Target, the Hpt protein from Alphaproteobacteria: MAADTPGDDEDYEVIKPPQTLRSKVRELGPRETAKFNPIEAAEAAMQRLSGNFDGWMRKEADELGSAWQAVEENGLTAETLDPVYQAAHNIKGQAVTLGYPLVGQAAALFCHLVDCAQDAAQLPTEIVGRYVAAIRAMVAEGARDETSPAGQQLVQGLAEITDTLLKAQSKKK

Starting minibinder: SEEVDRMARELIEDLRRLAGSPEYTEEERALFRKLLRAARLVYENRGRLTVEAYERKVDAIAEAAEEVLDAIRRAR

Backbone model:
């Protein structure tokens, strides 16, 4: 079977210029347009490749969730935090390659918080848990990159929480 | 799965060569570096994958590499 790309309606209500030019470009497809851009074609191939890594990304997120269960059962301590940190660090190092750059950003924020906190085990447990929950939710929802407004807002929220927590620790000591 | 390991190592070496070749533009070499990172990640973590999943991922990366090369050839 040939590997064809492997994926319509115009709206007549508008006084605006006709959309015929856009329809013609779509009909030809990216590989068949008069303006062929090898980088764009190659990035489409990379996007198709990323689907092969979704199961792997889910396994990494599940490992993070499993590590977090120990915190839920035994409390947040240096001993229960370390496996959570290691799982997040693996996600930070792998997520872009697995096709989930936003998840990588969320994991990087978590690692930054833990690295920069005076005593990360004294951070509010429910707040730390929000990073874990956010990473798992983004993976479950397929919130890969900037094409996901929800994923972007979630990462922005984590960035704001990170900044607030690190600033608060500076004022207390 | 000595055969899949051989295939993965050959793919990695080919991608390394492509990523360093002056025959390509920096944009094209960056694409090969992305593929190289993926191939290395799969190979380094092969013990965490079933043999079937490992082979599928090596094959998928090789196919993507061929598509990138084809796109470059068509642009020239």

All structures and binding outcomes here are computed predictions, untested by experiment.

Q: The starting design is the first baseline. What does Glu28Lys, in binder helix 2, do to it?

A: Computed binding stays about the same. Glu28 has no lasting contact with the target, and the lysine only grazes target Ile39, so reversing the charge here seems to matter little. The baseline is unchanged.

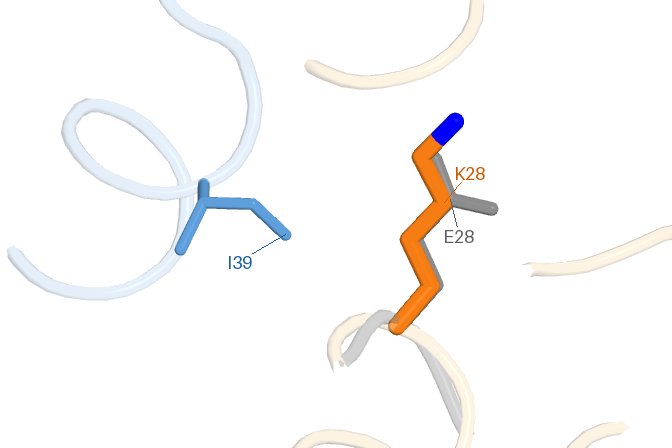
Glu28Lys beside target Ile39, with the old side chain gray, the new one orange and the target residue blue. These views use one predicted model apiece and draw its polar contacts as dashes; the text follows the consensus of the predictions, so the two can differ.

Q: How does a mutant with two helix 2 replacements, Lys34Arg and Ala38Leu, compare?

A: It is more likely to bind, by the model. Arg34 keeps the lysine's packing against target Met46 and adds a salt bridge to target Glu43. Where Ala38 only brushed target Thr97, the larger leucine rests against target Leu49, Phe53 and Thr97, and the binder shifts. The charge pair and the added nonpolar contact could each help, but their effects cannot be separated. Both enter the baseline.

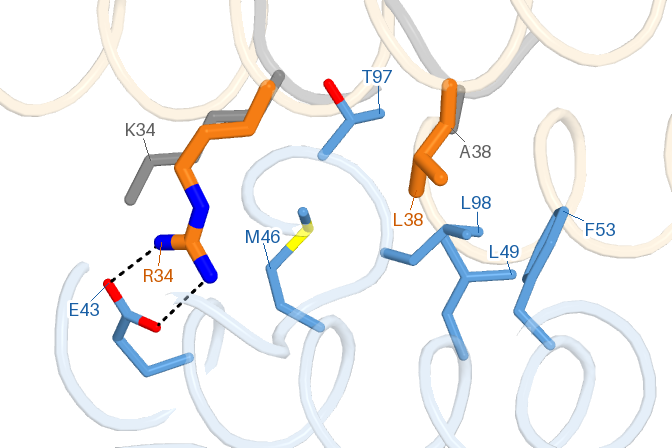
Lys34Arg and Ala38Leu with target Glu43, Met46, Leu49, Phe53 and Thr97.

Q: What follows from Leu41Ala in helix 2 together with Ala71Gly in helix 3?

A: Computed binding goes down sharply. Leu41 lies against target Trp56, Gln94, Thr97 and Leu98, whereas alanine scarcely reaches Trp56 and Thr97. Gly71 gives up the alanine's packing against target Phe36, and as the binder moves, its own Leu49 leaves target Trp56. Lost packing is a likely cause, and glycine may also loosen the helix. Neither replacement is kept.

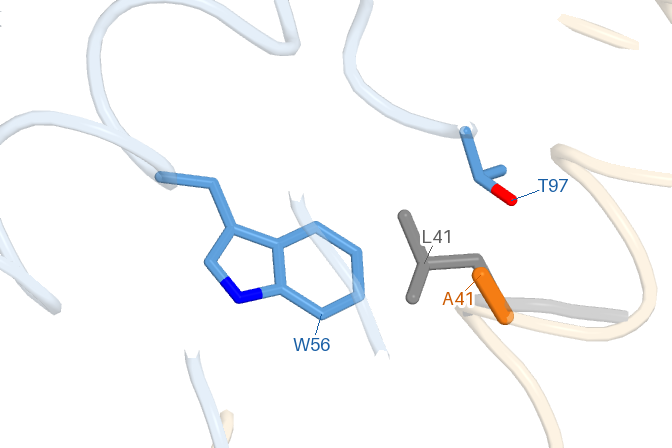
Leu41Ala with target Trp56 and Thr97.

Q: And Leu41Tyr, paired with Val68Thr in helix 3?

A: By the model, this mutant is far less likely to bind. Tyr41 hydrogen-bonds to target Trp56 and Glu60 and keeps the leucine's packing partners except Thr97. Thr68 meets target Ala42 as valine did, and binder Leu31 joins it there in a shifted pose. These contacts do not readily explain the drop, though a bulky ring or a hydroxyl facing nonpolar surface may carry a cost. The baseline stands.

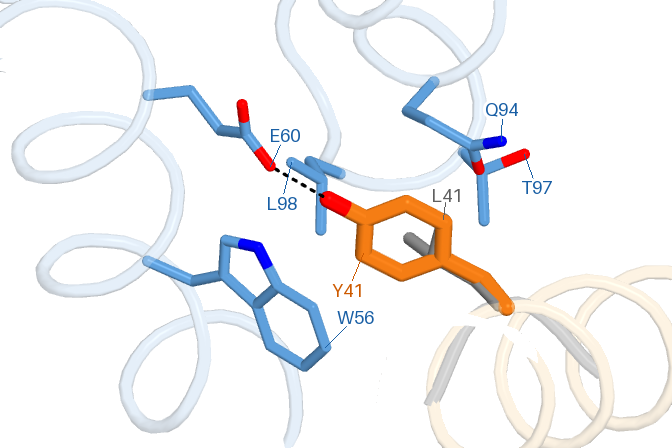
Leu41Tyr with target Trp56, Glu60, Gln94, Thr97 and Leu98.

Q: What is the effect of Leu31Phe, in helix 2?

A: Computed binding hardly moves. Leucine only skims the target, while phenylalanine settles against target Ala42, Ala45 and Met46. The binder repositions, so that its Val68 and Ile72 gain packing with target Ala41 and Pro38, while its Leu35 and Glu67 lose packing with target Met46 and Ala45. Gains and losses may cancel, and Leu31 stays.

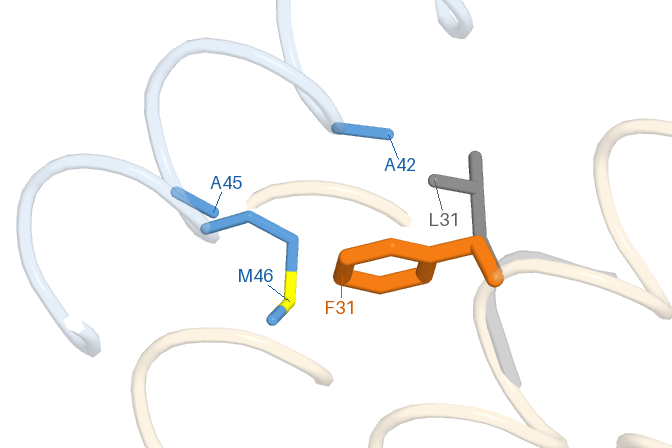
Leu31Phe with target Ala42, Ala45 and Met46.

Q: How does Ile72Phe, near the end of helix 3, fare?

A: Computed binding goes up. Isoleucine only just reaches target Pro38, but the aromatic ring covers target Pro38, Ile39 and Ala42. These residues form a nonpolar patch on a target helix, which a broad hydrophobic side chain probably shields from water more fully. Phe72 joins the baseline.

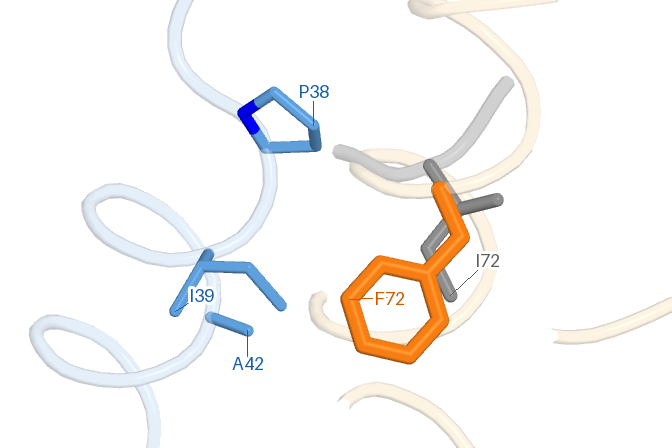
Ile72Phe with target Pro38, Ile39 and Ala42.

Q: What happens when helix 2 takes both Leu41Val and Arg48His?

A: The model makes this mutant much less likely to bind. Of the leucine's partners, the shorter valine retains only target Trp56. Binder Arg48 had formed salt bridges with target Glu60 and Glu63 and a backbone hydrogen bond with target Lys59. Histidine, shorter and mostly uncharged, merely grazes that lysine. Either loss could account for the result, and both replacements are dropped.

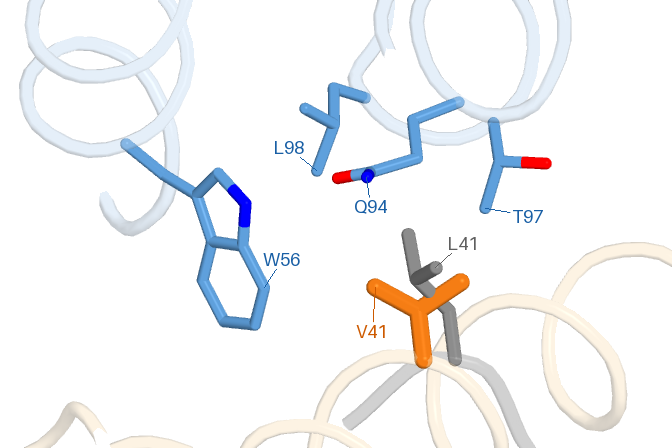
Leu41Val with target Trp56, Gln94, Thr97 and Leu98.

Q: What does Phe72Glu do at the end of helix 3?

A: Computed binding goes down. The ring's contacts with target Pro38, Ile39 and Ala42 disappear, glutamate finds no stable partner, and the pose changes. A carboxylate presumably prefers water to this nonpolar patch. The baseline keeps Phe72.

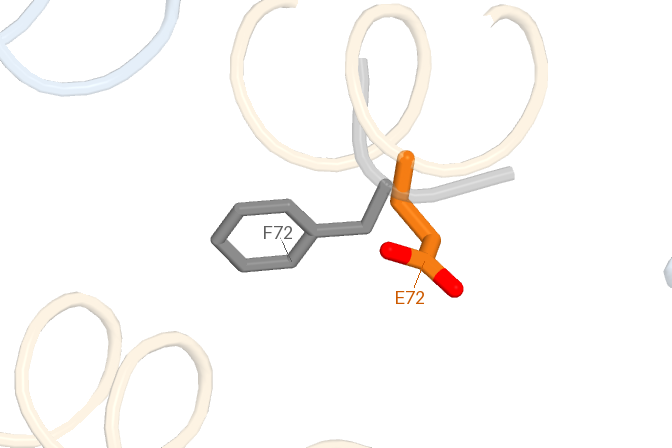
Phe72Glu, with no target residue near enough to be drawn.

Q: How about Leu41Met combined with Phe72Asp?

A: This mutant is less likely to bind, by the model. Flexible methionine preserves all the leucine's contacts and adds target Phe53 in a shifted pose, while Asp72 loses hold of the patch around target Pro38. The resemblance to Phe72Glu points to aspartate as the cause, although methionine is not tested alone. Neither is carried forward.

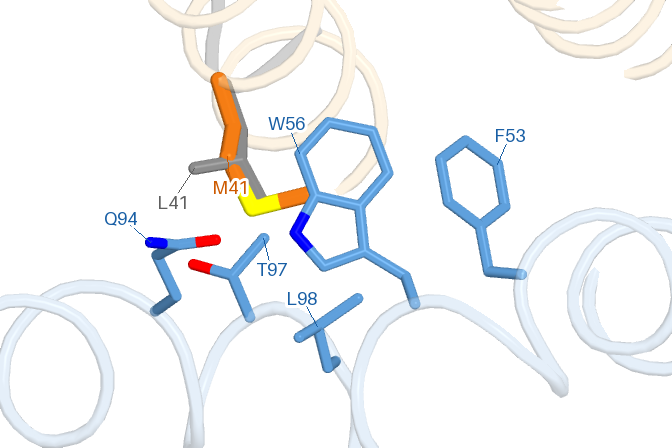
Leu41Met with target Phe53, Trp56, Gln94, Thr97 and Leu98.

Q: What comes of Lys57Gln, in helix 3?

A: Computed binding rises. Like lysine, glutamine lies against target Phe53 and Trp56, but it also reaches target Leu98 and hydrogen-bonds to target Thr97. A neutral amide may suit this largely hydrophobic site better than a charge does. The binder also resettles: its Val42 and Asn45 meet target Thr97 and its Arg48 meets target Gly93, while its Leu38 loses packing with target Leu49, Phe53 and Thr97. The gain may therefore reflect the whole rearrangement. This mutant becomes the baseline.

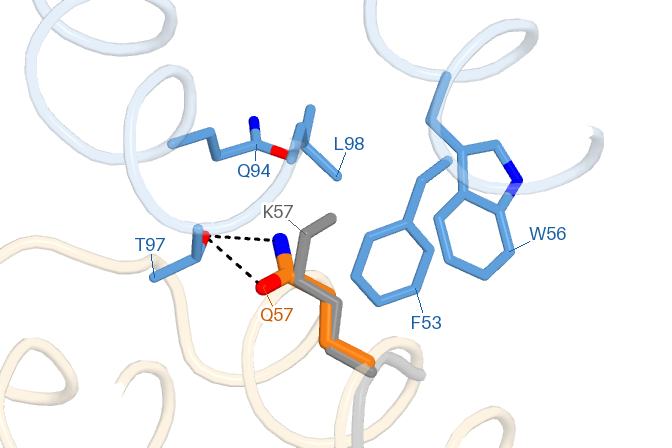
Lys57Gln with target Phe53, Trp56, Gln94, Thr97 and Leu98.

Q: One turn along helix 3, what does Ile61Asn do?

A: Computed binding falls steeply. Isoleucine presses against target Leu49 and Phe53, which asparagine hardly touches, and its polar amide is probably a poor match for these hydrocarbon side chains. As the pose shifts, binder Leu38 and Leu41 regain some earlier contacts, while binder Val42, Asn45 and Arg48 lose their new ones. Ile61 is retained.

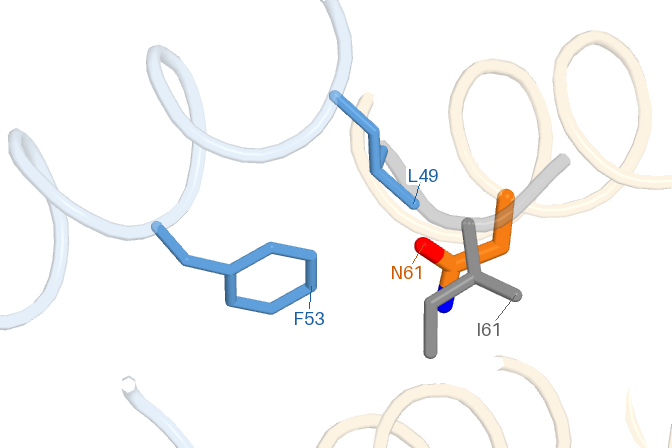
Ile61Asn with target Leu49 and Phe53.

Q: In helix 1, how does Asp14Glu compare with the baseline?

A: It is about as likely to bind, by the model. Neither acidic side chain makes a consistent target contact, so the extra methylene apparently has little to act on. Asp14 remains.

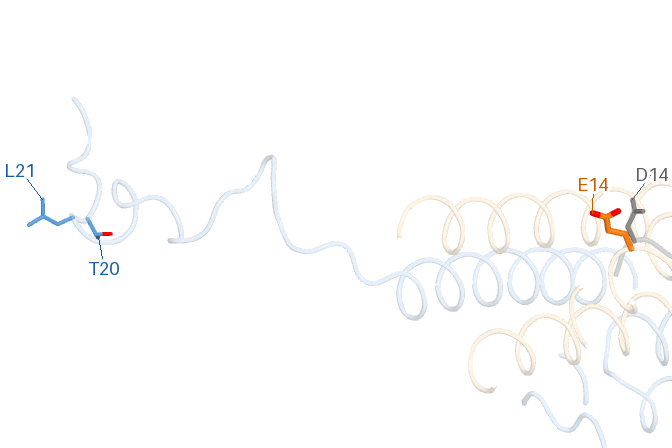
Asp14Glu with target Thr20 and Leu21.

Q: What about Arg17Trp, also in helix 1?

A: Computed binding is essentially unchanged. Arginine has no regular partner on the target, whereas tryptophan leans on target Pro18 and Arg22. In the altered pose, binder Asp14 also meets target Pro18, and binder Leu18 and Ala65 meet target Leu21. The contacts do not explain why this wider footprint brings no benefit. The replacement is not adopted.

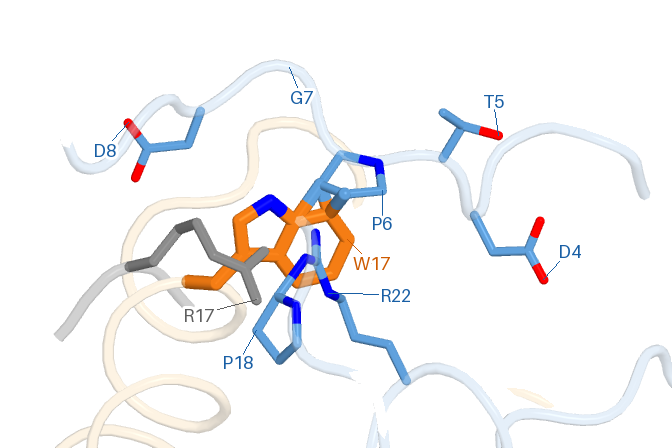
Arg17Trp with target Pro18, Arg22 and the stretch from Asp4 to Asp8.

Q: What does Leu41Val do alone, on the baseline that now carries Gln57?

A: Computed binding holds level. Leu41 now packs only against target Thr97, and valine keeps that contact and adds target Val96 as the binder shifts. This hints that Arg48His drove the earlier drop, but the pose has changed since then, and position 41 may simply matter less now. The baseline keeps leucine.

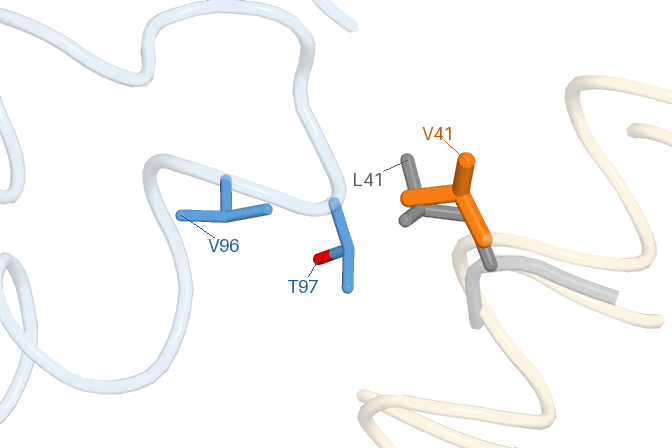
Leu41Val with target Val96 and Thr97.

Q: How does Leu35Val, in helix 2, turn out?

A: The mutant is far less likely to bind, by the model. Both side chains contact target Met46, so the local partner does not explain it. The binder moves, however: its Leu31 trades target Met46 for Ile39, and its Val42 and Asn45 leave target Thr97, although its Leu38 and Leu41 pick up target Phe53 and Gln94. Valine, shorter and less suited to helices, may alter how helix 2 sits. Leu35 stays.

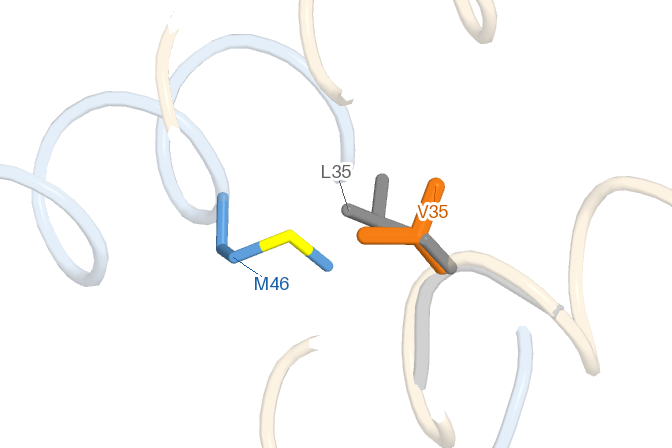
Leu35Val with target Met46.

The best design overall carries Lys34Arg, Ala38Leu, Lys57Gln and Ile72Phe. Its interface is confidently predicted, and its computed binding is far above that of the start.

Final sequence: SEEVDRMARELIEDLRRLAGSPEYTEEERALFRRLLRLARLVYENRGRLTVEAYERQVDAIAEAAEEVLDAFRRAR

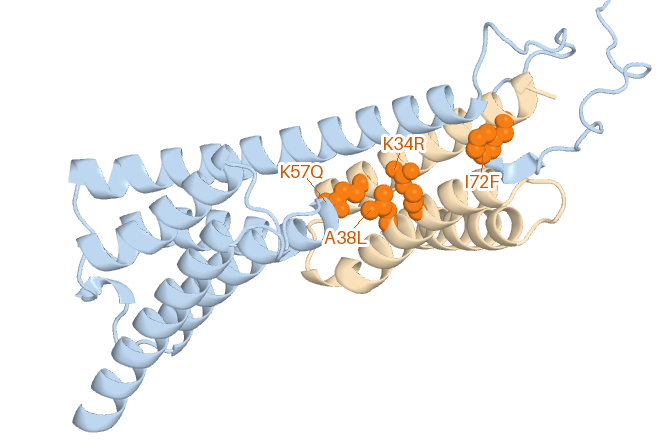
The final complex, with the target pale blue, the binder pale orange and the side chains that differ from the start as orange spheres.

The predictions favor a binder whose helices 2 and 3 cover the target's nonpolar surface from Pro38 to Trp56 and reach its Thr97 and Leu98. On helix 3, that means a large hydrophobic ring at 72 for target Pro38, Ile39 and Ala42, isoleucine at 61 for target Leu49 and Phe53, and a neutral hydrogen-bonding glutamine at 57 for target Thr97. On helix 2, they favor leucine at 35 against target Met46, and arginine at 34 near target Glu43 along with leucine at 38, a pair tested only together.

They disfavor acidic residues at 72, asparagine at 61 and valine at 35. Position 41 accepts leucine or valine once Gln57 is present, while alanine and tyrosine there appear only in double mutants with much lower computed binding. The replacements tried at 14, 17, 28 and 31 bring no predicted gain, even where they add contacts.